# Shaping a minibinder against a PilZ domain-containing protein

A tyrosine at the end of a helix, flanked by loops, marks the binding site on this PilZ domain-containing protein from Planctomycetota. The binder was a 72-residue helical miniprotein. All structures and changes in binding described here came from computation, not experiment.

Target: MEHQSREQQAQQALHEHCRAKASDARLRHGMLIDYPAMLKILDDRTIVRYPCGLRFDATPLRKGEFACLEPLGEHPGTGFCLFVHPHFQDQPDLLPLLIAYYIPSINYGDVAGHIEAEIFGSTLLGLEREHYYETLCAAADSLPG

Starting design: NVLQLMINILELLEEVGDENPEPDEEKLEKVKEAVDKIKDEEDKKAFLKIMKRLFEYIMGPENMDIFEEWFG

Predicted starting complex, target first:
Amino acid sequence: MEHQSREQQAQQALHEHCRAKASDARLRHGMLIDYPAMLKILDDRTIVRYPCGLRFDATPLRKGEFACLEPLGEHPGTGFCLFVHPHFQDQPDLLPLLIAYYIPSINYGDVAGHIEAEIFGSTLLGLEREHYYETLCAAADSLPG
Amino acid sequence: NVLQLMINILELLEEVGDENPEPDEEKLEKVKEAVDKIKDEEDKKAFLKIMKRLFEYIMGPENMDIFEEWFG
């Protein structure tokens, strides 16, 4: 425990920052984040730094993807579109879990990876990290094709 | 404490945006002092590489001269 590289310490700091951001979102938007609350979070610039629209469209998705995040321009300030597979459009209980996964990528770009996404999403939704991850995997496995 | 330094830098970067590029000068000076105290040059370089990527994403590539001014 005495020596972690500065790179490892930077990553751990980003993890803790993601947890804090998710906790702030719960304080502002409620302990139970349903789909309407998640839409409000996407408009809350203190939690989601840049604009993000939501579309149910499988065309941009690769096989096995439940969603993908696309920038609308070269600067994050121009906004993003989160394309969610239409399979989930009538499953609003899952949508907050799927959407939350992409918020660290909006805020931090390619510095945020799957670990940051899992930390943010599980903290926001009040789930154990492993359970959140397993639920996302099950969602991806439920996709036709 | 190195972890707290990095959290402070992240918070500083989130305070400074496209619309308000002026940081809290006292907070910035404390951060610059803490970074300068990192004695191992390889550690300092690795640390700043991650901070540079975050700065470029948040502030845009056109503002990287500001990063070099802060931590150059």

The binder's helix 1 lay along target residues R6 to K21, while its helix 3 reached from R6 to the surface around that tyrosine, Y108. Each variant was built on the best design so far, the working design, and compared with it. Mutations always refer to the binder.

## The charged contacts and their neighbours

The E14N/R53L variant gave a predicted loss of affinity. Binder E14 had formed a salt bridge with target K21, and binder R53 another with target D110. Both charges were removed, but the variant could not be placed reliably, so the cause stayed uncertain.

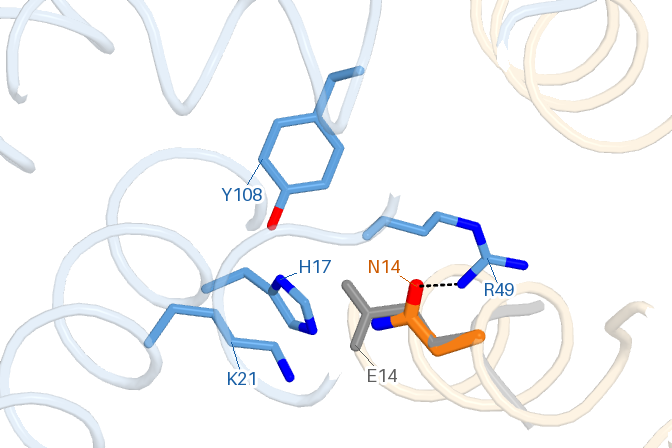
E14N near target H17, K21, R49 and Y108, with the old side chain gray, the new one orange and target residues blue. These views use one predicted model apiece and draw its polar contacts as dashes; a bond that most other predictions lack is treated as absent in the text.

The predicted grip of the I7K/R53G variant neither tightened nor loosened, and the starting design stayed. Glycine gave up the bonds to target D110, while K7 traded packing on target A13 for a salt bridge with E16. One ion pair may have offset the other.

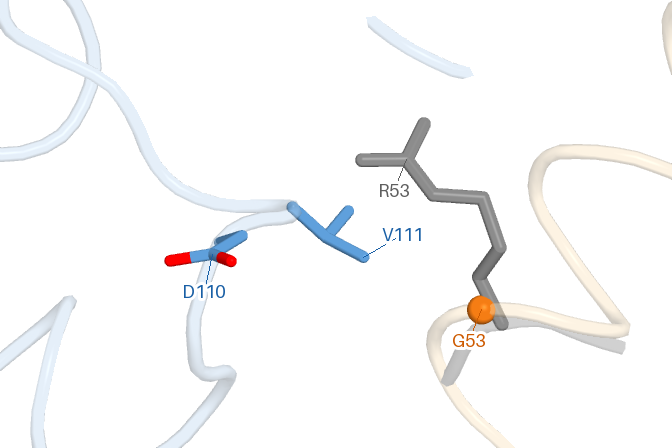
R53G beside target D110 and V111.

F47Y with R53Y lowered predicted affinity. Binder F47 had rested against target R6, and tyrosine at 53 could not reproduce the salt bridge to D110. No dependable pose emerged to separate their effects.

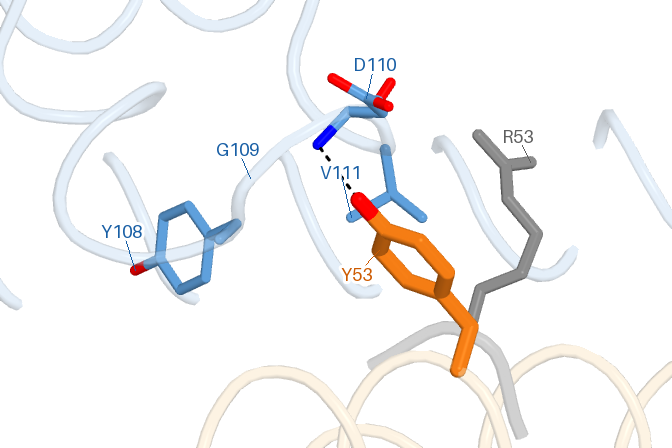
R53Y beside target Y108, G109, D110 and V111.

## The surface around target Y108

Y57L was flagged for a predicted affinity loss. Binder Y57 had nestled among target Y50, P76 and I106 to G109, hydrogen bonding to the backbone of S105 and I106. The variant's placement was uncertain, but leucine lacks both the broad ring and the hydroxyl that probably suited this pocket.

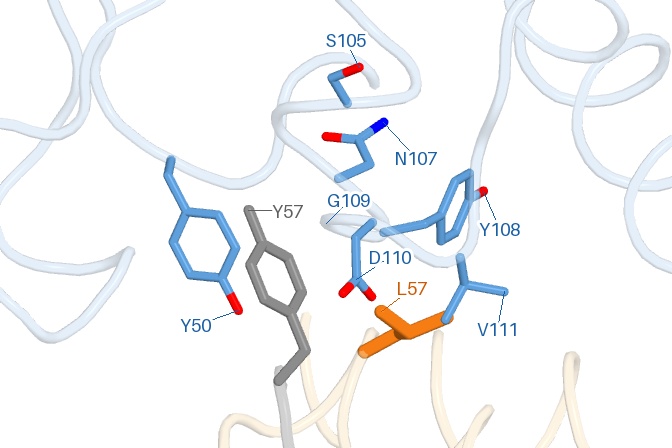
Y57L laid onto the earlier pose, near target Y50, S105 and N107 to V111.

With M6L and L54S present, the binder's predicted hold loosened greatly. M6 had covered target A10 and A13, and L54 had covered Y108 and V111. Small, polar serine is a poor cover for such a patch, though the unresolved pose left either mutation suspect.

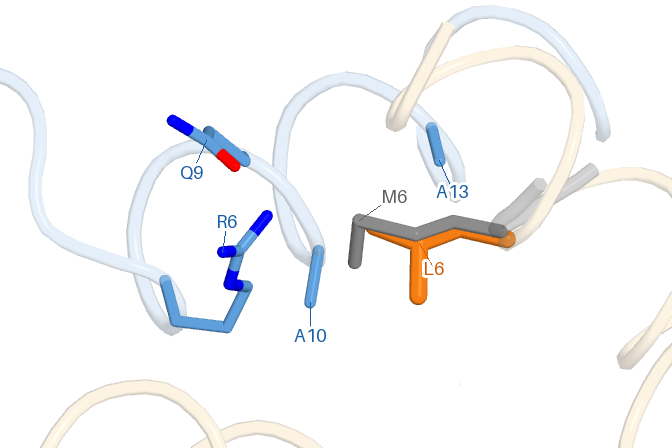
M6L beside target R6, Q9, A10 and A13.

Binding was modelled for I58Y, which helped. Isoleucine had only grazed the target, whereas tyrosine lay against R49 and N107 and hydrogen bonded to the N107 backbone; its own backbone bonded to target H75. Binder Y57 lost its N107 packing, but the longer, polar-tipped ring apparently more than compensated. This became the working design.

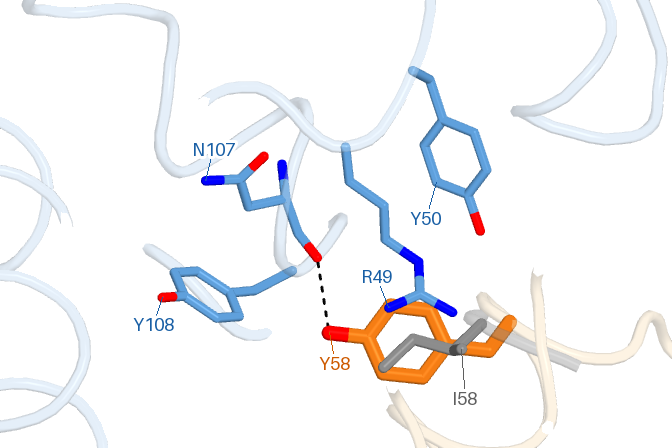
I58Y among target R49, Y50, N107 and Y108.

The L54V variant brought a predicted drop in affinity. Valine kept the contact with target V111 but lost Y108, and binder F47 left target A10. Leucine's extra reach probably mattered.

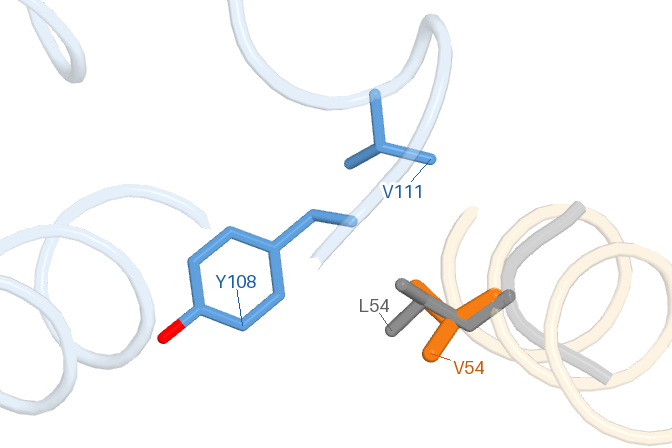
L54V beside target Y108 and V111.

## Along the binder's two contact helices

The modelled grip of the E11Q/D43N variant tightened. Position 11 had no lasting target contact before or after, and N43 still leaned on target R6 but lost aspartate's salt bridge and hydrogen bond to it. Binder R53 gained packing on D110. These contacts did not readily explain the gain. Both mutations joined the working design.

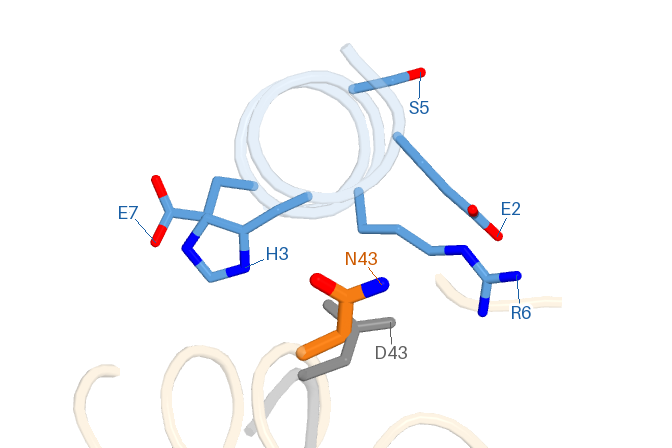
D43N near target E2, H3, S5, R6 and E7.

R53I with Y58R sharply lowered predicted affinity, and no trustworthy pose was found. Isoleucine could not pair with target D110, and arginine replaced a ring that had lain on target R49, possibly bringing like charges together.

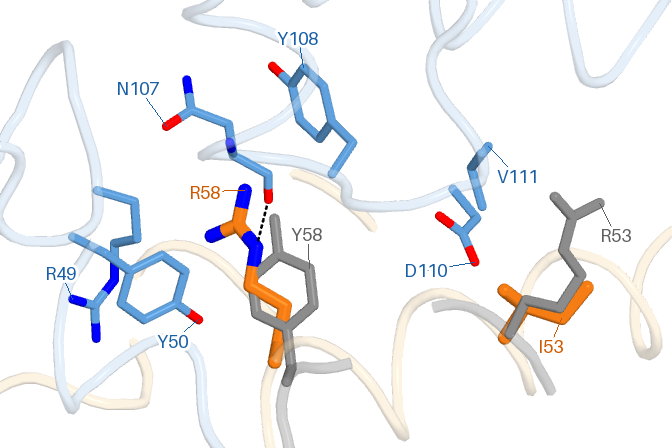
Y58R and R53I near target R49, Y50, N107, Y108, D110 and V111.

L3I/L10R drew a flag for a large predicted loss. Binder L10 had packed on target H17 and Y108; arginine instead paired with E16, while I3 lost touch with A13. The binder shifted and its E14 parted from target K21, suggesting that a new salt bridge was poor payment for the old fit.

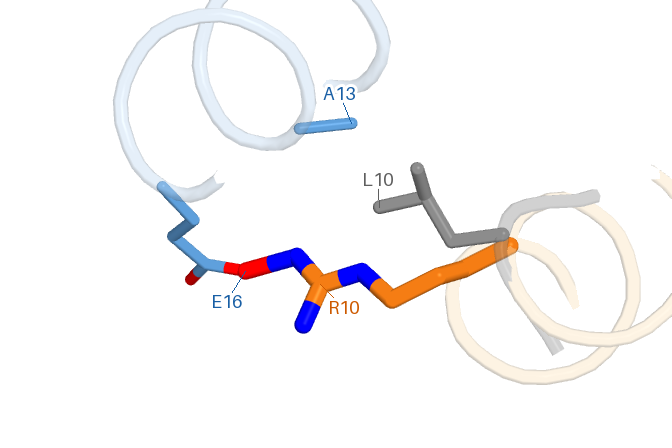
L10R near target A13 and E16, with the old binder laid onto the new pose.

Once E14Q was present, the computed hold loosened. Glutamate had bonded to target H17, K21 and, through its backbone, R49. Glutamine kept none of these as the binder moved. With the shape nearly unchanged, the lost charge was the likely cause.

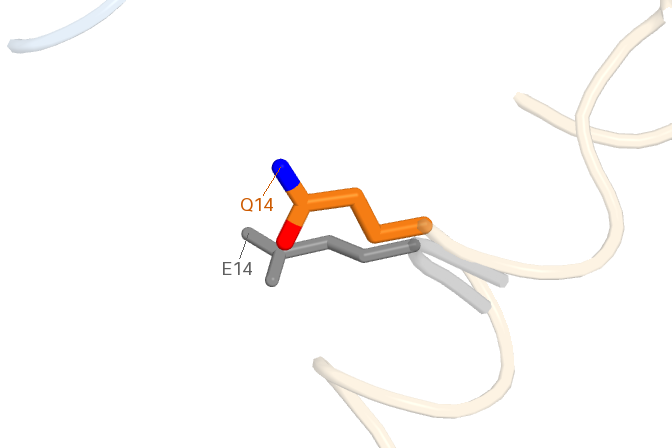
E14Q with the old binder laid onto the new pose and no target residue near enough to draw.

L10R with V16D hurt modelled binding. R10 merely brushed target A20, D16 lost valine's backbone bond to target R49, and the pose shifted again. Both L10R variants thus gave up packing on H17 and Y108, although neither isolated that mutation.

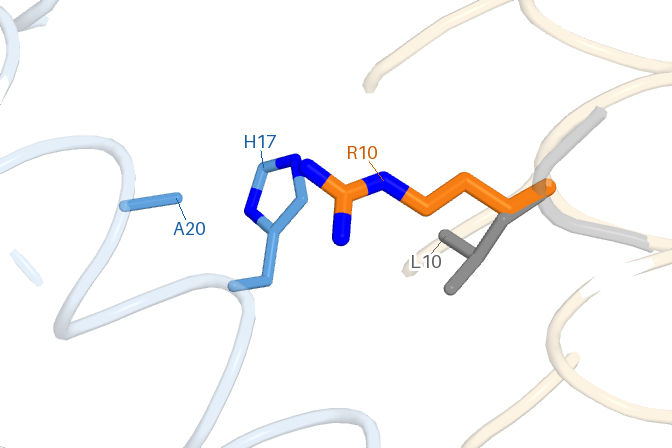
L10R near target H17 and A20, with the old binder laid onto the new pose.

## The target's loops and first helix

The I7Y/Y57F variant showed a predicted affinity loss. Y7 gained contacts with target E16 and H17. F57 filled the pocket and even reached target F80, but made no hydrogen bonds to S105 or I106. The missing hydroxyl was a plausible cause, though Y7 may have contributed.

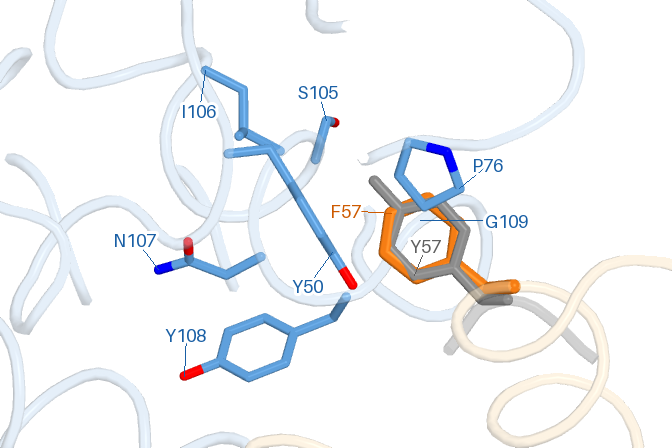
Y57F among target Y50, P76 and S105 to G109.

The predicted grip of the L54I/Y58L variant loosened greatly. I54 still touched target V111, and L58 lay against R49 and Y50, but the hydrogen bond to the N107 backbone was gone. Binder R53 also lost its bond to the D110 backbone. Greasy contact alone seemed insufficient here.

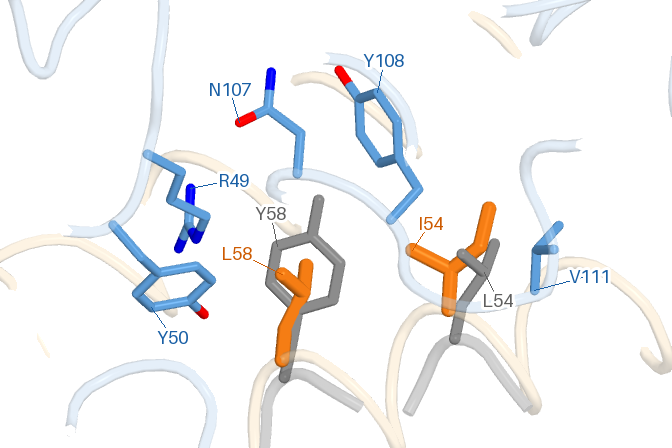
Y58L and L54I near target R49, Y50, N107, Y108 and V111.

L3E with E14Y raised predicted affinity by a large margin. Y14 gave up the salt bridge but spread across target H17, K21, R49, N107 and Y108, keeping its backbone bond to R49 and adding a bond to that residue's backbone. E3 left A13 and sat near the like-charged target E16. The ring's broad contact seemed the likelier source of the gain, but the mutations were not separated. Both entered the working design.

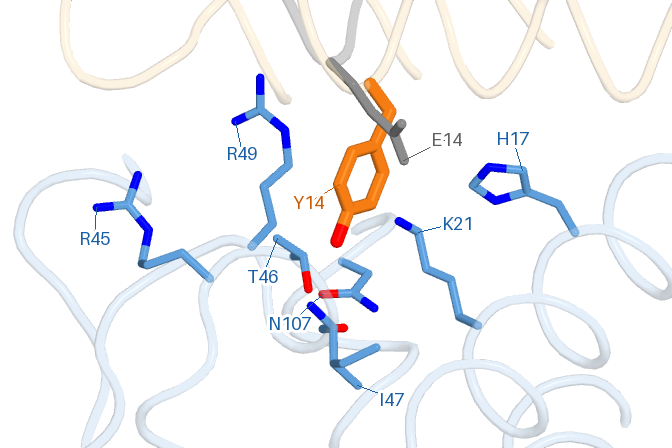
E14Y among target H17, K21, R45, T46, I47, R49 and N107.

Q4F was flagged for a steep fall in predicted affinity. Neither side chain kept contact with the target, although binder A46 and K49 lost their contacts with target E7. The contacts offered no clear account of so large an effect.

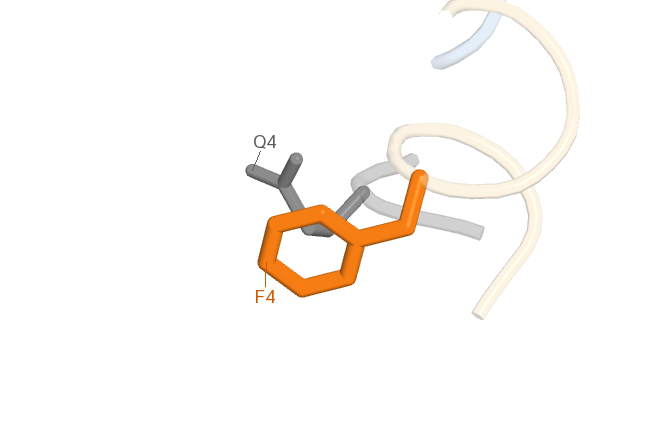
Q4F with the old binder laid onto the new pose and no target residue near enough to draw.

With I7K and G17L in place, the predicted hold was about the same, and neither was kept. K7 lay on target E16 and H17 instead of A13 and E16. L17 preserved glycine's bond to target R49, which needed only the binder's backbone.

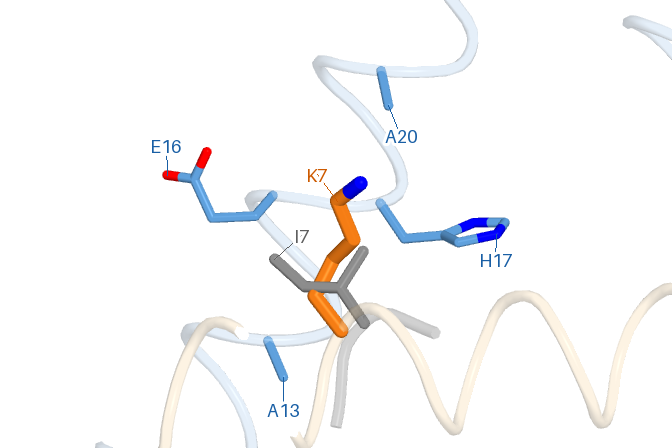
I7K beside target A13, E16, H17 and A20.

Binding was computed for M6N with Y57H, and the pair hurt it. N6 hardly reached target A13. H57 hydrogen bonded to the backbone of I106 and G109 but lost Y50 and S105, suggesting that the smaller ring underfilled the pocket.

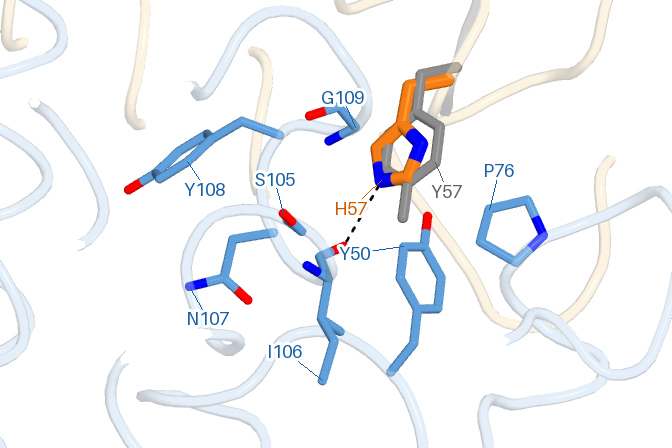
Y57H among target Y50, P76 and S105 to G109.

## What this target wants

The best design carried L3E, E11Q, E14Y, D43N and I58Y. Its predicted binding was far better than the start's, with a confidently modelled interface.

Final design: NVEQLMINILQLLYEVGDENPEPDEEKLEKVKEAVDKIKDEENKKAFLKIMKRLFEYYMGPENMDIFEEWFG

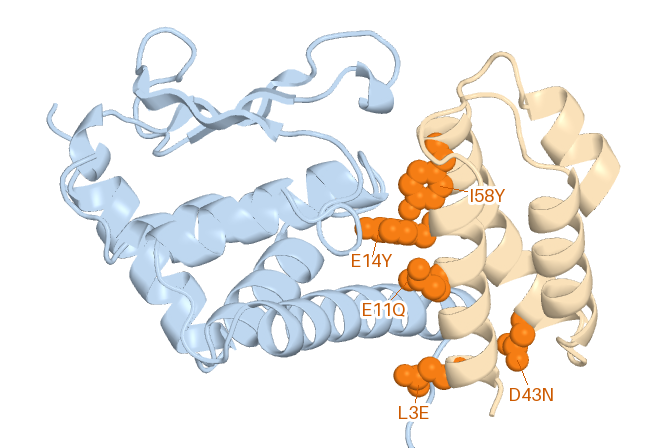
The final complex, with the target pale blue, the binder pale orange and the changed side chains as orange spheres.

The predictions favored tyrosines at binder positions 14, 57 and 58, each combining broad packing with a hydrogen bond to the target's backbone, at R49, S105/I106 and N107 respectively. They also favored leucine at 54, long enough to span target Y108 and V111, and nonpolar side chains at 6 and 10 against the target's first helix.

Charge was more negotiable. Binder R53 paired with target D110, yet one variant held level without it, and the best design did without the salt bridges once made by binder E14 and D43. The predictions argued against shortening L54, replacing Y57 or Y58, and putting asparagine or glutamine at 14, arginine at 10 or phenylalanine at 4, although several of these were tried only alongside another mutation.